The target is a Tsi6 domain-containing protein from Agarivorans.

Target sequence, possibly one domain of the protein: MNYSKLSASSGLALVEFSKKNISSIEEAIYDSILAQLTFISDEAKQGRNPRTSLPKGKTFTYGVLASRNFASPEELKLKGLLDEVTSHLYPEDYQ

Starting nanobody binder, numbered sequentially along the chain: QVQLQESGGGLVQAGGSLRLSCAASGRTSSIYVMGWFRQAPGKEREFVAAVSWRDGSTYYADSVKGRFTISRDNAKNTVFLQMNSLKPEDTAVYYCAGSNWDFLSPDRRFYTYWGKGTQVTVSS

Computed backbone of the complex, before any changes:
């Protein structure tokens, strides 16, 4: 896992989602994604794998939240930032 | 934008009971879990109990299981901690905490919102 790239991509996503500037995205969805990005960014900065820091049997849900709720061009730009985070969080599965 | 306010702390004799309340205000729609932590003088903040806002499921620290009961009133955005059979070891500042994560956990890293705390003192 490249922790430098994971920290950079999650940090960028965190900045953009913190703006909360797309009114069609519900506040609860914003806050869930922000909590997950903050956690990923903090663990990556410490050189820890965020996937193993979750409770057993739990996974990140930001991808499902985006897939289910983002459709407009501006929403899909935000999804692209999350896709970049995923590529570094799950490097073995990225296509 | 989320504020948590604890109340109900005080001085009580060992074997007694107290009921703590925590009112959540502001943008509370993002909270999935509410819980209680405590911190005794010179010790690390430790988990006490948590409850799911959606389904009412609960999780307790072993040290309080059977003596403390966490409950919720979703209509008032309020969580309660009923503390029975209190011991001097329960003396601490009790903090209400809220989580944006949809799972119960004793790990403080998953709690985003924190109250200012309320003192509970159990005399022998």
């Amino acid at each position: 896992m490249n922790y430098s790239k994971l920290s950079a991509s999650s940090g960028l996503a965190l900045v953009e989602f913190s703006k909360k500037n797309i009114s069609s995205i519900e506040e609860a969805i914003y806050d869930s994604i922000l909590a997950q990005l903050t956690f990923i960014s903090d663990e990556a900065k410490q050189g820890r794998n965020p996937r193993t820091s979750l409770p057993k049997g739990k996974t990140f849900t930001y991808g499902v939240l985006a897939s289910r709720n983002f459709a407009s061009p501006e929403e899909l730009k935000l999804k692209g930032l999350l896709d970049e985070v995923t590529s570094h969080l799950y490097p073995e599965d990225y296509q | 934008q989320v504020q948590l306010q604890e109340s109900g702390g005080g001085l009580v004799q060992a074997g007694g009971s107290l009921r703590l309340s925590c009112a959540a205000s502001g943008r509370t729609s993002s909270i999935y879990v509410m819980g209680w932590f405590r911190q005794a003088p010179g010790k690390e903040r430790e988990f006490v109990a948590a409850v799911s806002w959606r389904d009412g499921s609960t999780y307790y620290a072993d040290s309080v299981k059977g003596r403390f009961t966490i409950s919720r009133d979703n209509a008032k955005n309020t969580v309660f901690l009923q503390m029975n059979s209190l011991k001097p070891e329960d003396t601490a500042v009790y903090y209400c905490a809220g989580s944006n994560w949809d799972f119960l956990s004793p790990d403080r890293r998953f709690y985003t919102y924190w109250g200012k705390g309320t003192q509970v003192t159990v005399s022998s």

All structures and binding effects described here are predicted by computation, and none has been measured.

## Design 1: F103R/F110N

Two phenylalanines in the binder's CDR3 become polar. In the starting design, F103 rests against target P55 and K58, and F110 against F39, L54 and P55. The predicted verdict on F103R/F110N is greatly reduced binding, so the start remains the running best.

The edited binder cannot be placed reliably on the target. Losing two rings from a largely nonpolar patch is a likely cause, though neither edit is tested alone.

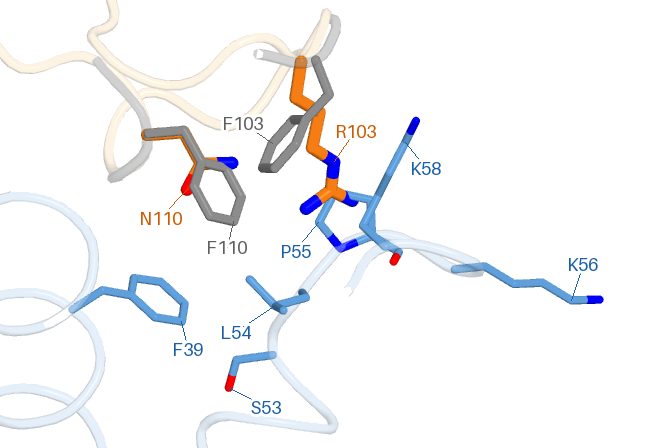
F103R/F110N laid onto the earlier pose, with old side chains in gray, new ones in orange, and target residues including F39, L54, P55 and K58 in blue. The close-ups each come from a single predicted structure, whose polar contacts are dashed; the text counts only contacts that most of the models share.

## Design 2: R109H

Histidine replaces binder R109, a CDR3 residue that forms a salt bridge with target E43 while lying near the positive R48. Computationally, the binder carrying R109H binds very unfavorably compared with the running best.

No dependable binding geometry emerges. Histidine is shorter than arginine and mostly neutral, so it probably forfeits the salt bridge, a cost that seems to outweigh any relief from repulsion by R48.

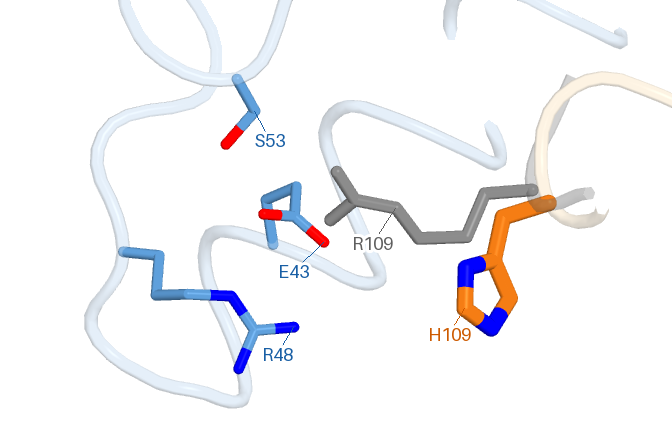
R109H laid onto the earlier pose, near target E43, R48 and S53.

## Design 3: F110E

Glutamate takes the place of the binder ring that touches target F39, L54 and P55. In the prediction, F110E appears highly detrimental to binding.

The binder's position becomes uncertain. A carboxylate is costly to remove from water, and these three nonpolar side chains presumably offer it nothing in return.

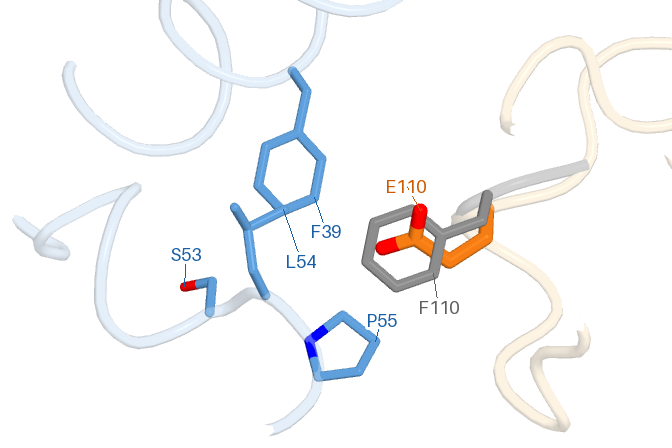
F110E laid onto the earlier pose, beside target F39, S53, L54 and P55.

## Design 4: F103Y/R109K

Binder F103, which meets target P55 and K58, gains a hydroxyl, and binder R109, the partner of target E43, becomes lysine. For F103Y/R109K, the computed verdict is a large loss.

The model gives no trustworthy arrangement of the two proteins. Keeping a ring and a positive charge is evidently not enough. Lysine may lack the reach and hydrogen-bonding geometry of arginine, the hydroxyl may fit poorly, or both.

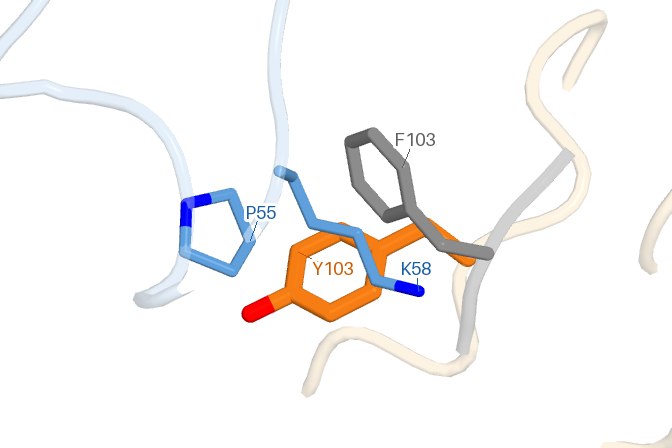
F103Y laid onto the earlier pose, next to target P55 and K58.

## Design 5: S30Y/W101L

Binder S30, in CDR1, hydrogen-bonds to target D31, while W101, in CDR3, spreads across target A35, Q36, F39, L54 and F60. Consider S30Y/W101L. Relative to the running best, predicted affinity is sharply lowered.

The complex is too uncertain to assign new contacts. Tyrosine may crowd the space that serine occupies, and leucine may cover too little of the surface under the tryptophan. The two effects cannot be separated.

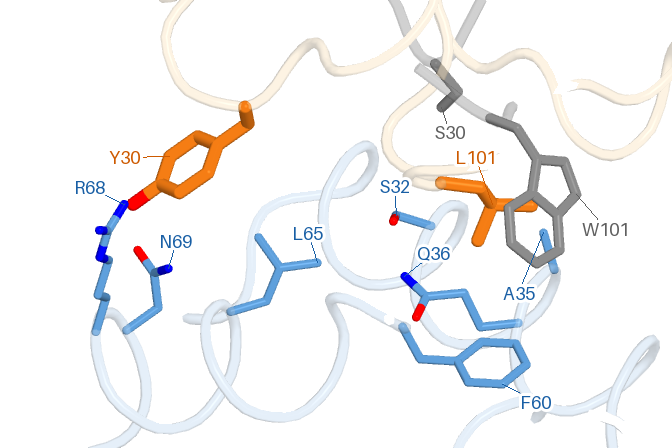
S30Y/W101L with target residues including S32, A35, Q36 and F60.

## Design 6: R109Y/F110I

These edits alter neighbors in the binder: R109, paired with target E43, and F110, seated on target F39, L54 and P55. In the presence of R109Y/F110I, modelled binding appears greatly diminished.

No convincing docking is found. Tyrosine cannot supply the charge for a salt bridge, and isoleucine, although nonpolar, offers a branched shape in place of a flat face. Either could account for the loss.

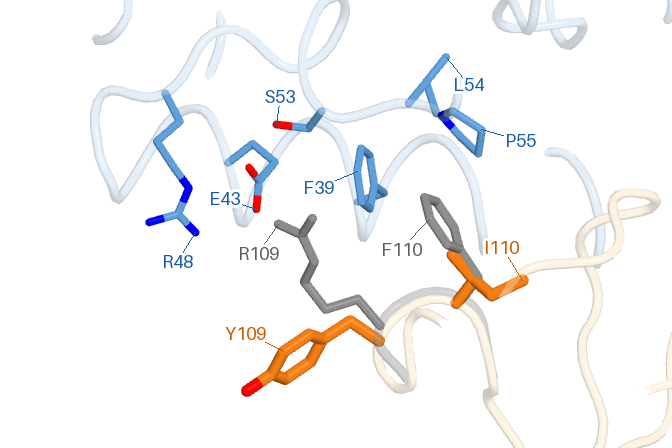
R109Y/F110I laid onto the earlier pose, among target F39, E43, R48, S53, L54 and P55.

## Design 7: F110Y

A single hydroxyl is added to binder F110, the ring against target F39, L54 and P55. The verdict on F110Y is much weaker predicted binding.

The binder again lacks a well-defined placement. The site probably has no room or no hydrogen-bond partner for the hydroxyl. Together with F110E, this suggests a patch that tolerates polar atoms poorly.

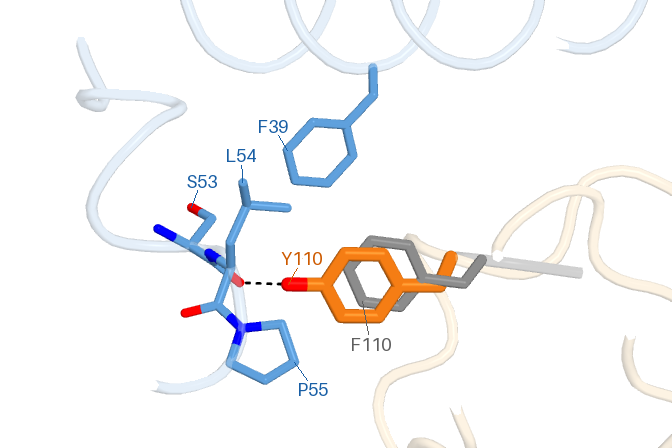
F110Y beside target F39, S53, L54 and P55.

## Design 8: R27M/S30P

Both edits fall in CDR1, where binder R27 lies against target E27 and binder S30 touches and hydrogen-bonds to target D31. Computationally, the binder carrying R27M/S30P binds far less well than the running best.

M27 makes no lasting contact, P30 sits against target A28, and binder S29 picks up a hydrogen bond to D31. That replacement bond does not rescue the design. Removing a positive charge beside two target acids may be costly, as may the backbone constraint of proline.

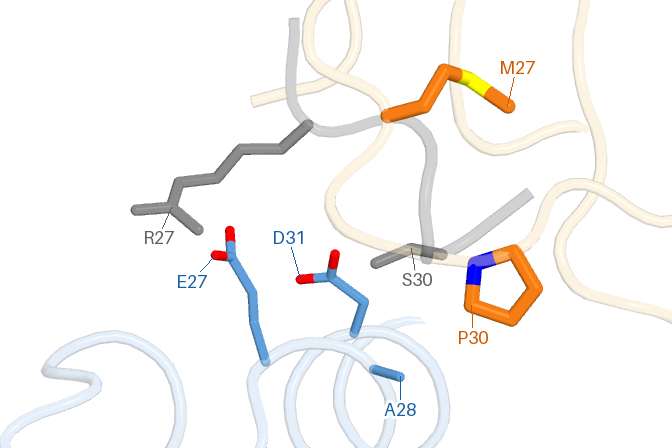
R27M/S30P near target E27, A28 and D31.

## Design 9: S30Q/N100Y

Larger side chains replace binder S30, the hydrogen-bond partner of target D31, and N100, a CDR3 residue that only grazes target D31 and A35. S30Q/N100Y appears strongly detrimental to predicted binding.

With no reliable model of the complex, contacts cannot explain the result. Added bulk at two positions facing the same stretch of target helix may prevent a close approach.

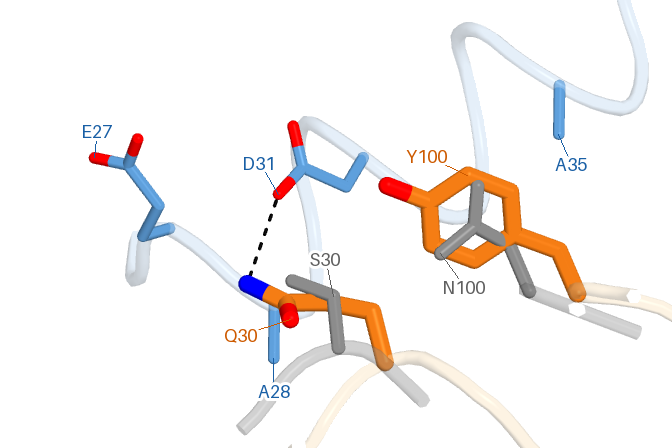
S30Q/N100Y with target E27, A28, D31 and A35.

## Design 10: F110I/Y113W

Isoleucine replaces binder F110 over target F39, L54 and P55, and tryptophan replaces Y113, a CDR3 residue in faint contact with target D31. The calculation for F110I/Y113W returns a heavy loss.

How this binder would sit is unclear. Every design that alters F110 has fared badly, which casts suspicion on the isoleucine, but Y113W may contribute too.

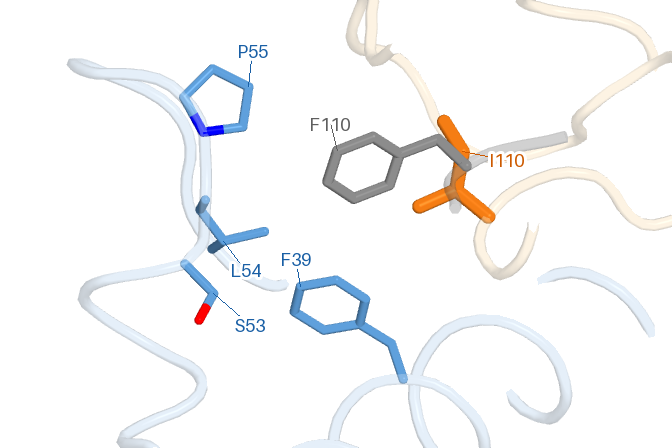
F110I next to target F39, S53, L54 and P55.

## Design 11: W101F

Consider W101F, which puts a smaller ring where the binder's tryptophan spans target A35, Q36, F39, L54 and F60. Relative to the running best, predicted affinity is raised, and this design becomes the new running best.

F101 keeps A35, Q36 and F39 but gives up L54 and F60. Elsewhere, binder F103 reaches target L54, R109 hydrogen-bonds to target S53, and S30 meets target A28, while F110 loses its contact with P55. The smaller ring probably preserves the useful packing on the helix while letting its neighbors settle more comfortably.

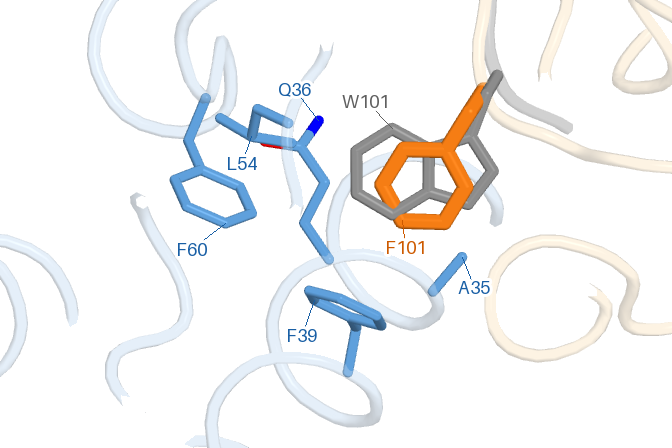
W101F among target A35, Q36, F39, L54 and F60.

## Design 12: S30G

With W101F carried forward, glycine removes the side chain of binder S30, which touches target A28 and D31 and hydrogen-bonds to the latter. In the presence of S30G, predicted binding appears essentially unaffected, and the running best keeps its serine.

G30 only brushes A28. Binder N100 gains contact with D31, while R109 and F110 lose their interactions with target S53. The serine's hydrogen bond seems dispensable, or at least easily offset.

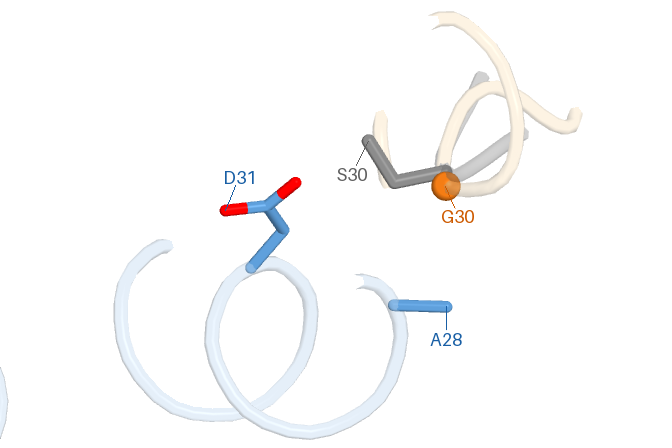
S30G beside target A28 and D31.

## Design 13: F101V

Valine replaces the binder ring lying on target A35, Q36 and F39. The computed verdict on F101V is severely reduced binding.

V101 retains only Q36, and the binder shifts. Its N100 gains a backbone hydrogen bond with target S32 and its D102 a hydrogen bond with target T61, but N100 leaves A35 and F103 leaves P55 and K58. Valine is probably too small to anchor the loop, and the new polar contacts do not appear to repay the lost packing.

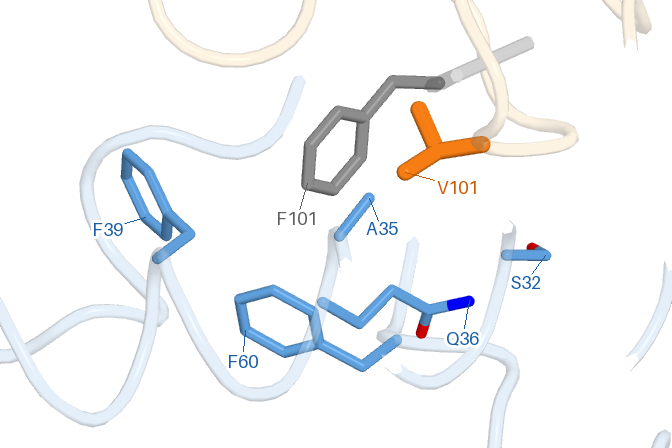
F101V with target S32, A35, Q36, F39 and F60.

## Design 14: S30V

A branched, nonpolar side chain replaces binder S30 at its contact with target A28 and D31. Computationally, the binder carrying S30V compares very poorly with the running best.

V30 touches only A28, and the binder moves on the target. Binder R27 loses the salt bridges it makes with target E27 and D31 in the running best and pairs with E26 instead. Since glycine is tolerated at position 30, the likelier problem is valine's bulk rather than the missing hydroxyl.

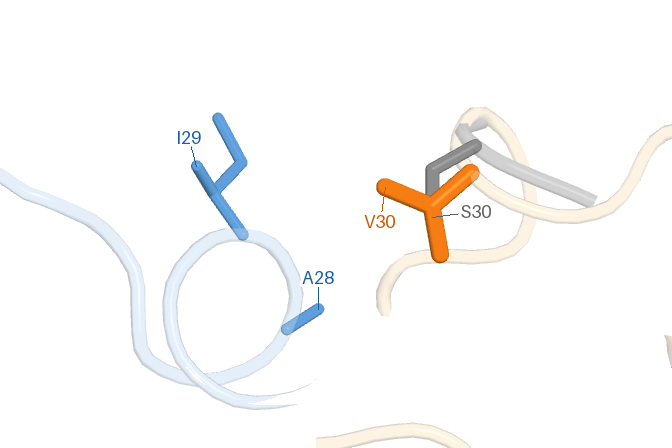
S30V near target A28 and I29, with the old binder laid onto the new pose.

## Design 15: S29Y/R109A

Binder S29, in CDR1, skims target E27 and A28. Binder R109 now touches target F39, forms its salt bridge with E43 and hydrogen-bonds to S53. In the model, S29Y/R109A appears very damaging to binding.

No credible bound arrangement remains. Alanine can make neither of the arginine's polar interactions, and the loss fits the other replacements of R109, although the bulky tyrosine may share the blame.

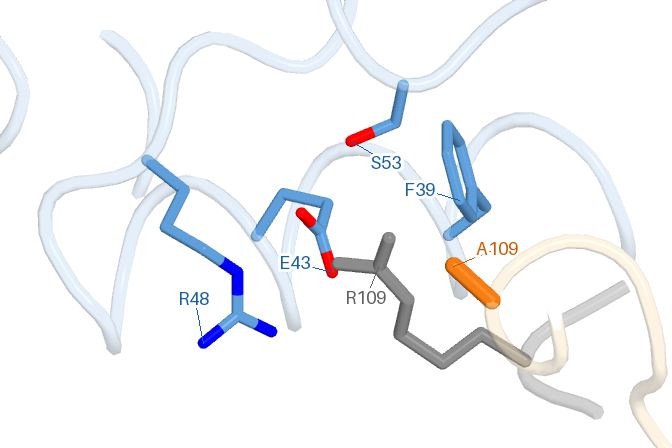
R109A with target F39, E43, R48 and S53.

## Design 16: R27D

This edit reverses the charge of binder R27, which forms salt bridges with target E27 and D31 and a hydrogen bond to the E27 backbone. For R27D, the predicted verdict is a loss.

D27 places a negative charge near target E27. Binder S30 loses its hold on D31, and R109 fits less closely against E43. Exchanging attraction for repulsion probably loosens CDR1 from this acidic surface.

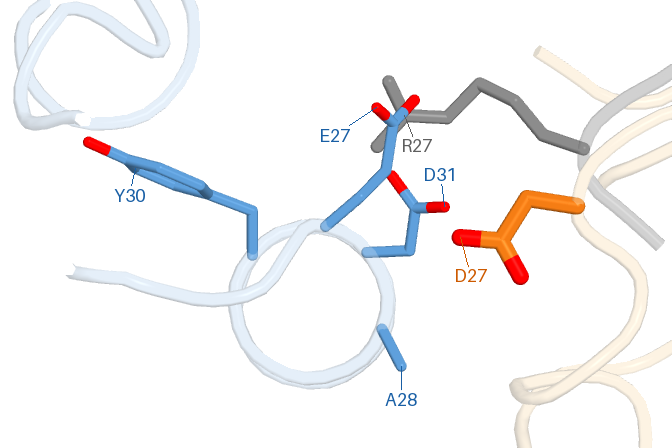
R27D facing target E27, A28, Y30 and D31.

## Design 17: Y32K/N100L

Binder Y32, in CDR1, has no consistent contact with the target, while N100 rests on target A35. Consider Y32K/N100L. Expected affinity rises above that of the running best, and both edits are carried forward alongside W101F.

L100 lies against target D31 as well as A35, K32 stays out of regular contact, and binder S30 loses touch with A28. Leucine may cover the helix surface better, and lysine may add a longer-range attraction to the target's acids. Neither edit is isolated, so the gain belongs to the pair.

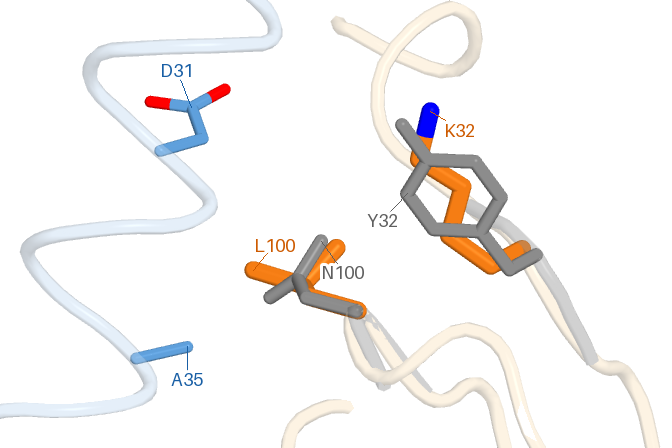
Y32K/N100L with target D31 and A35.

## Design 18: F101W

Tryptophan returns to binder position 101, where phenylalanine contacts target A35, Q36 and F39. In the presence of F101W, computed binding appears diminished, so the running best keeps F101.

W101 reaches target L54 and F60 again and keeps Q36 and F39, but loses A35. Binder F103 comes away from L54, and F110 trades target S53 for P55. In CDR1, S29 loses a hydrogen bond to target E27, and R27 approaches the positive target K20. The larger ring touches more residues, but apparently at its neighbors' expense.

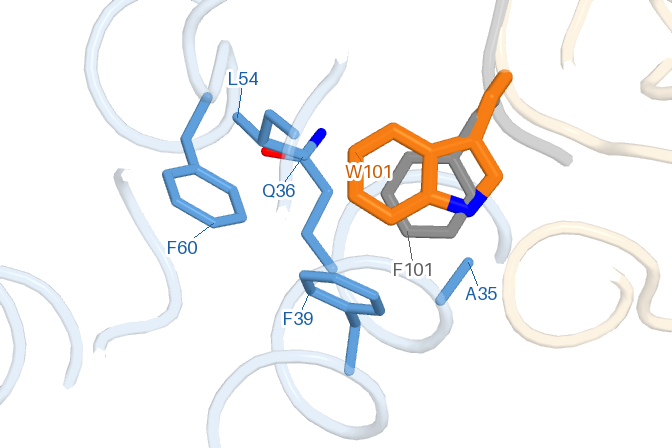
F101W among target A35, Q36, F39, L54 and F60.

## Design 19: S30G/W53L

Glycine replaces binder S30, which hydrogen-bonds to target D31, and leucine replaces binder W53, a CDR2 residue with no persistent target contact. The predicted verdict on S30G/W53L is improved binding, and this design becomes the running best.

G30 makes only glancing contact with target A28, and L53 has no stable partner on the target, so the contacts do not explain the gain. S30G alone is neutral in design 12, which hints at an indirect effect of W53L, but Y32K/N100L has also entered since then.

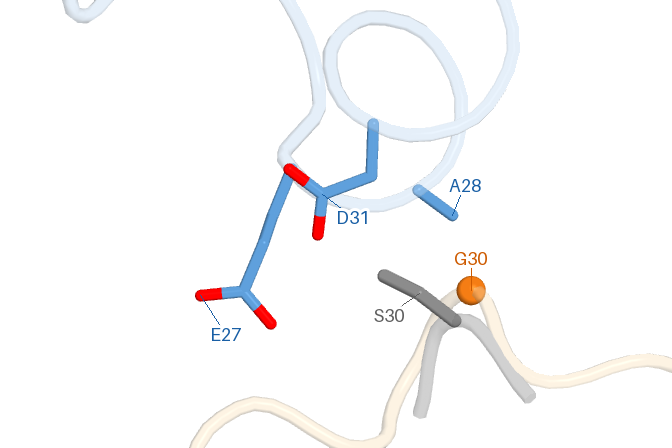
S30G near target E27, A28 and D31.

## What the predictions favor

The best design overall is design 19, which carries S30G/Y32K/W53L/N100L/W101F. It is predicted to bind far better than the start, and its interface is modelled with confidence.

Its sequence: QVQLQESGGGLVQAGGSLRLSCAASGRTSGIKVMGWFRQAPGKEREFVAAVSLRDGSTYYADSVKGRFTISRDNAKNTVFLQMNSLKPEDTAVYYCAGSLFDFLSPDRRFYTYWGKGTQVTVSS

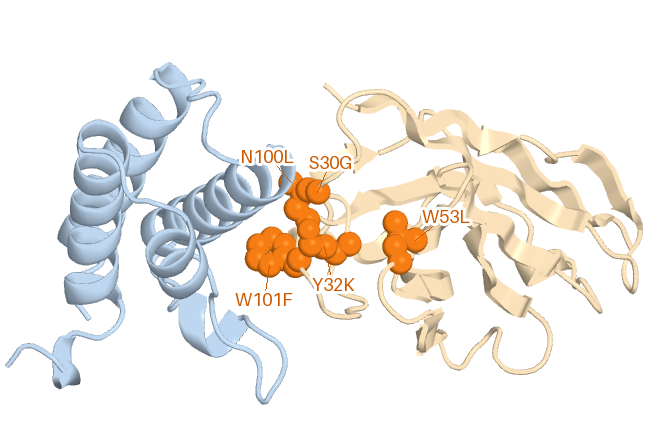
The whole final complex, with the target in pale blue, the binder in pale orange and the side chains that differ from the start as orange spheres.

The predictions favor a nonpolar core built on three CDR3 phenylalanines. Binder F101 covers target A35, Q36 and F39, F103 covers L54, P55 and K58, and F110 covers F39, L54 and P55. Position 101 does best with a medium-sized ring, since tryptophan is worse and valine much worse. Position 110 favors plain phenylalanine, with even an added hydroxyl heavily penalized. The case for F103, and for L100 against target D31 and A35, is less direct because both positions change only in paired edits.

On either side of this core, the predictions favor arginines facing the target's acids: binder R27 with E27 and D31, supported by a hydrogen bond from binder S29 to E27, and binder R109 with E43. Binder position 30 is best kept small, as serine or glycine. K32 and L53 accompany gains but have no clear role in direct contact.

The changes to avoid are an acid at binder position 27, loss of the arginine at 109, bulk at 30, and polar or small aliphatic replacements for the core rings. Even conservative edits deserve caution, because modelled binding to this target seems to depend on exact size and shape as well as chemical class.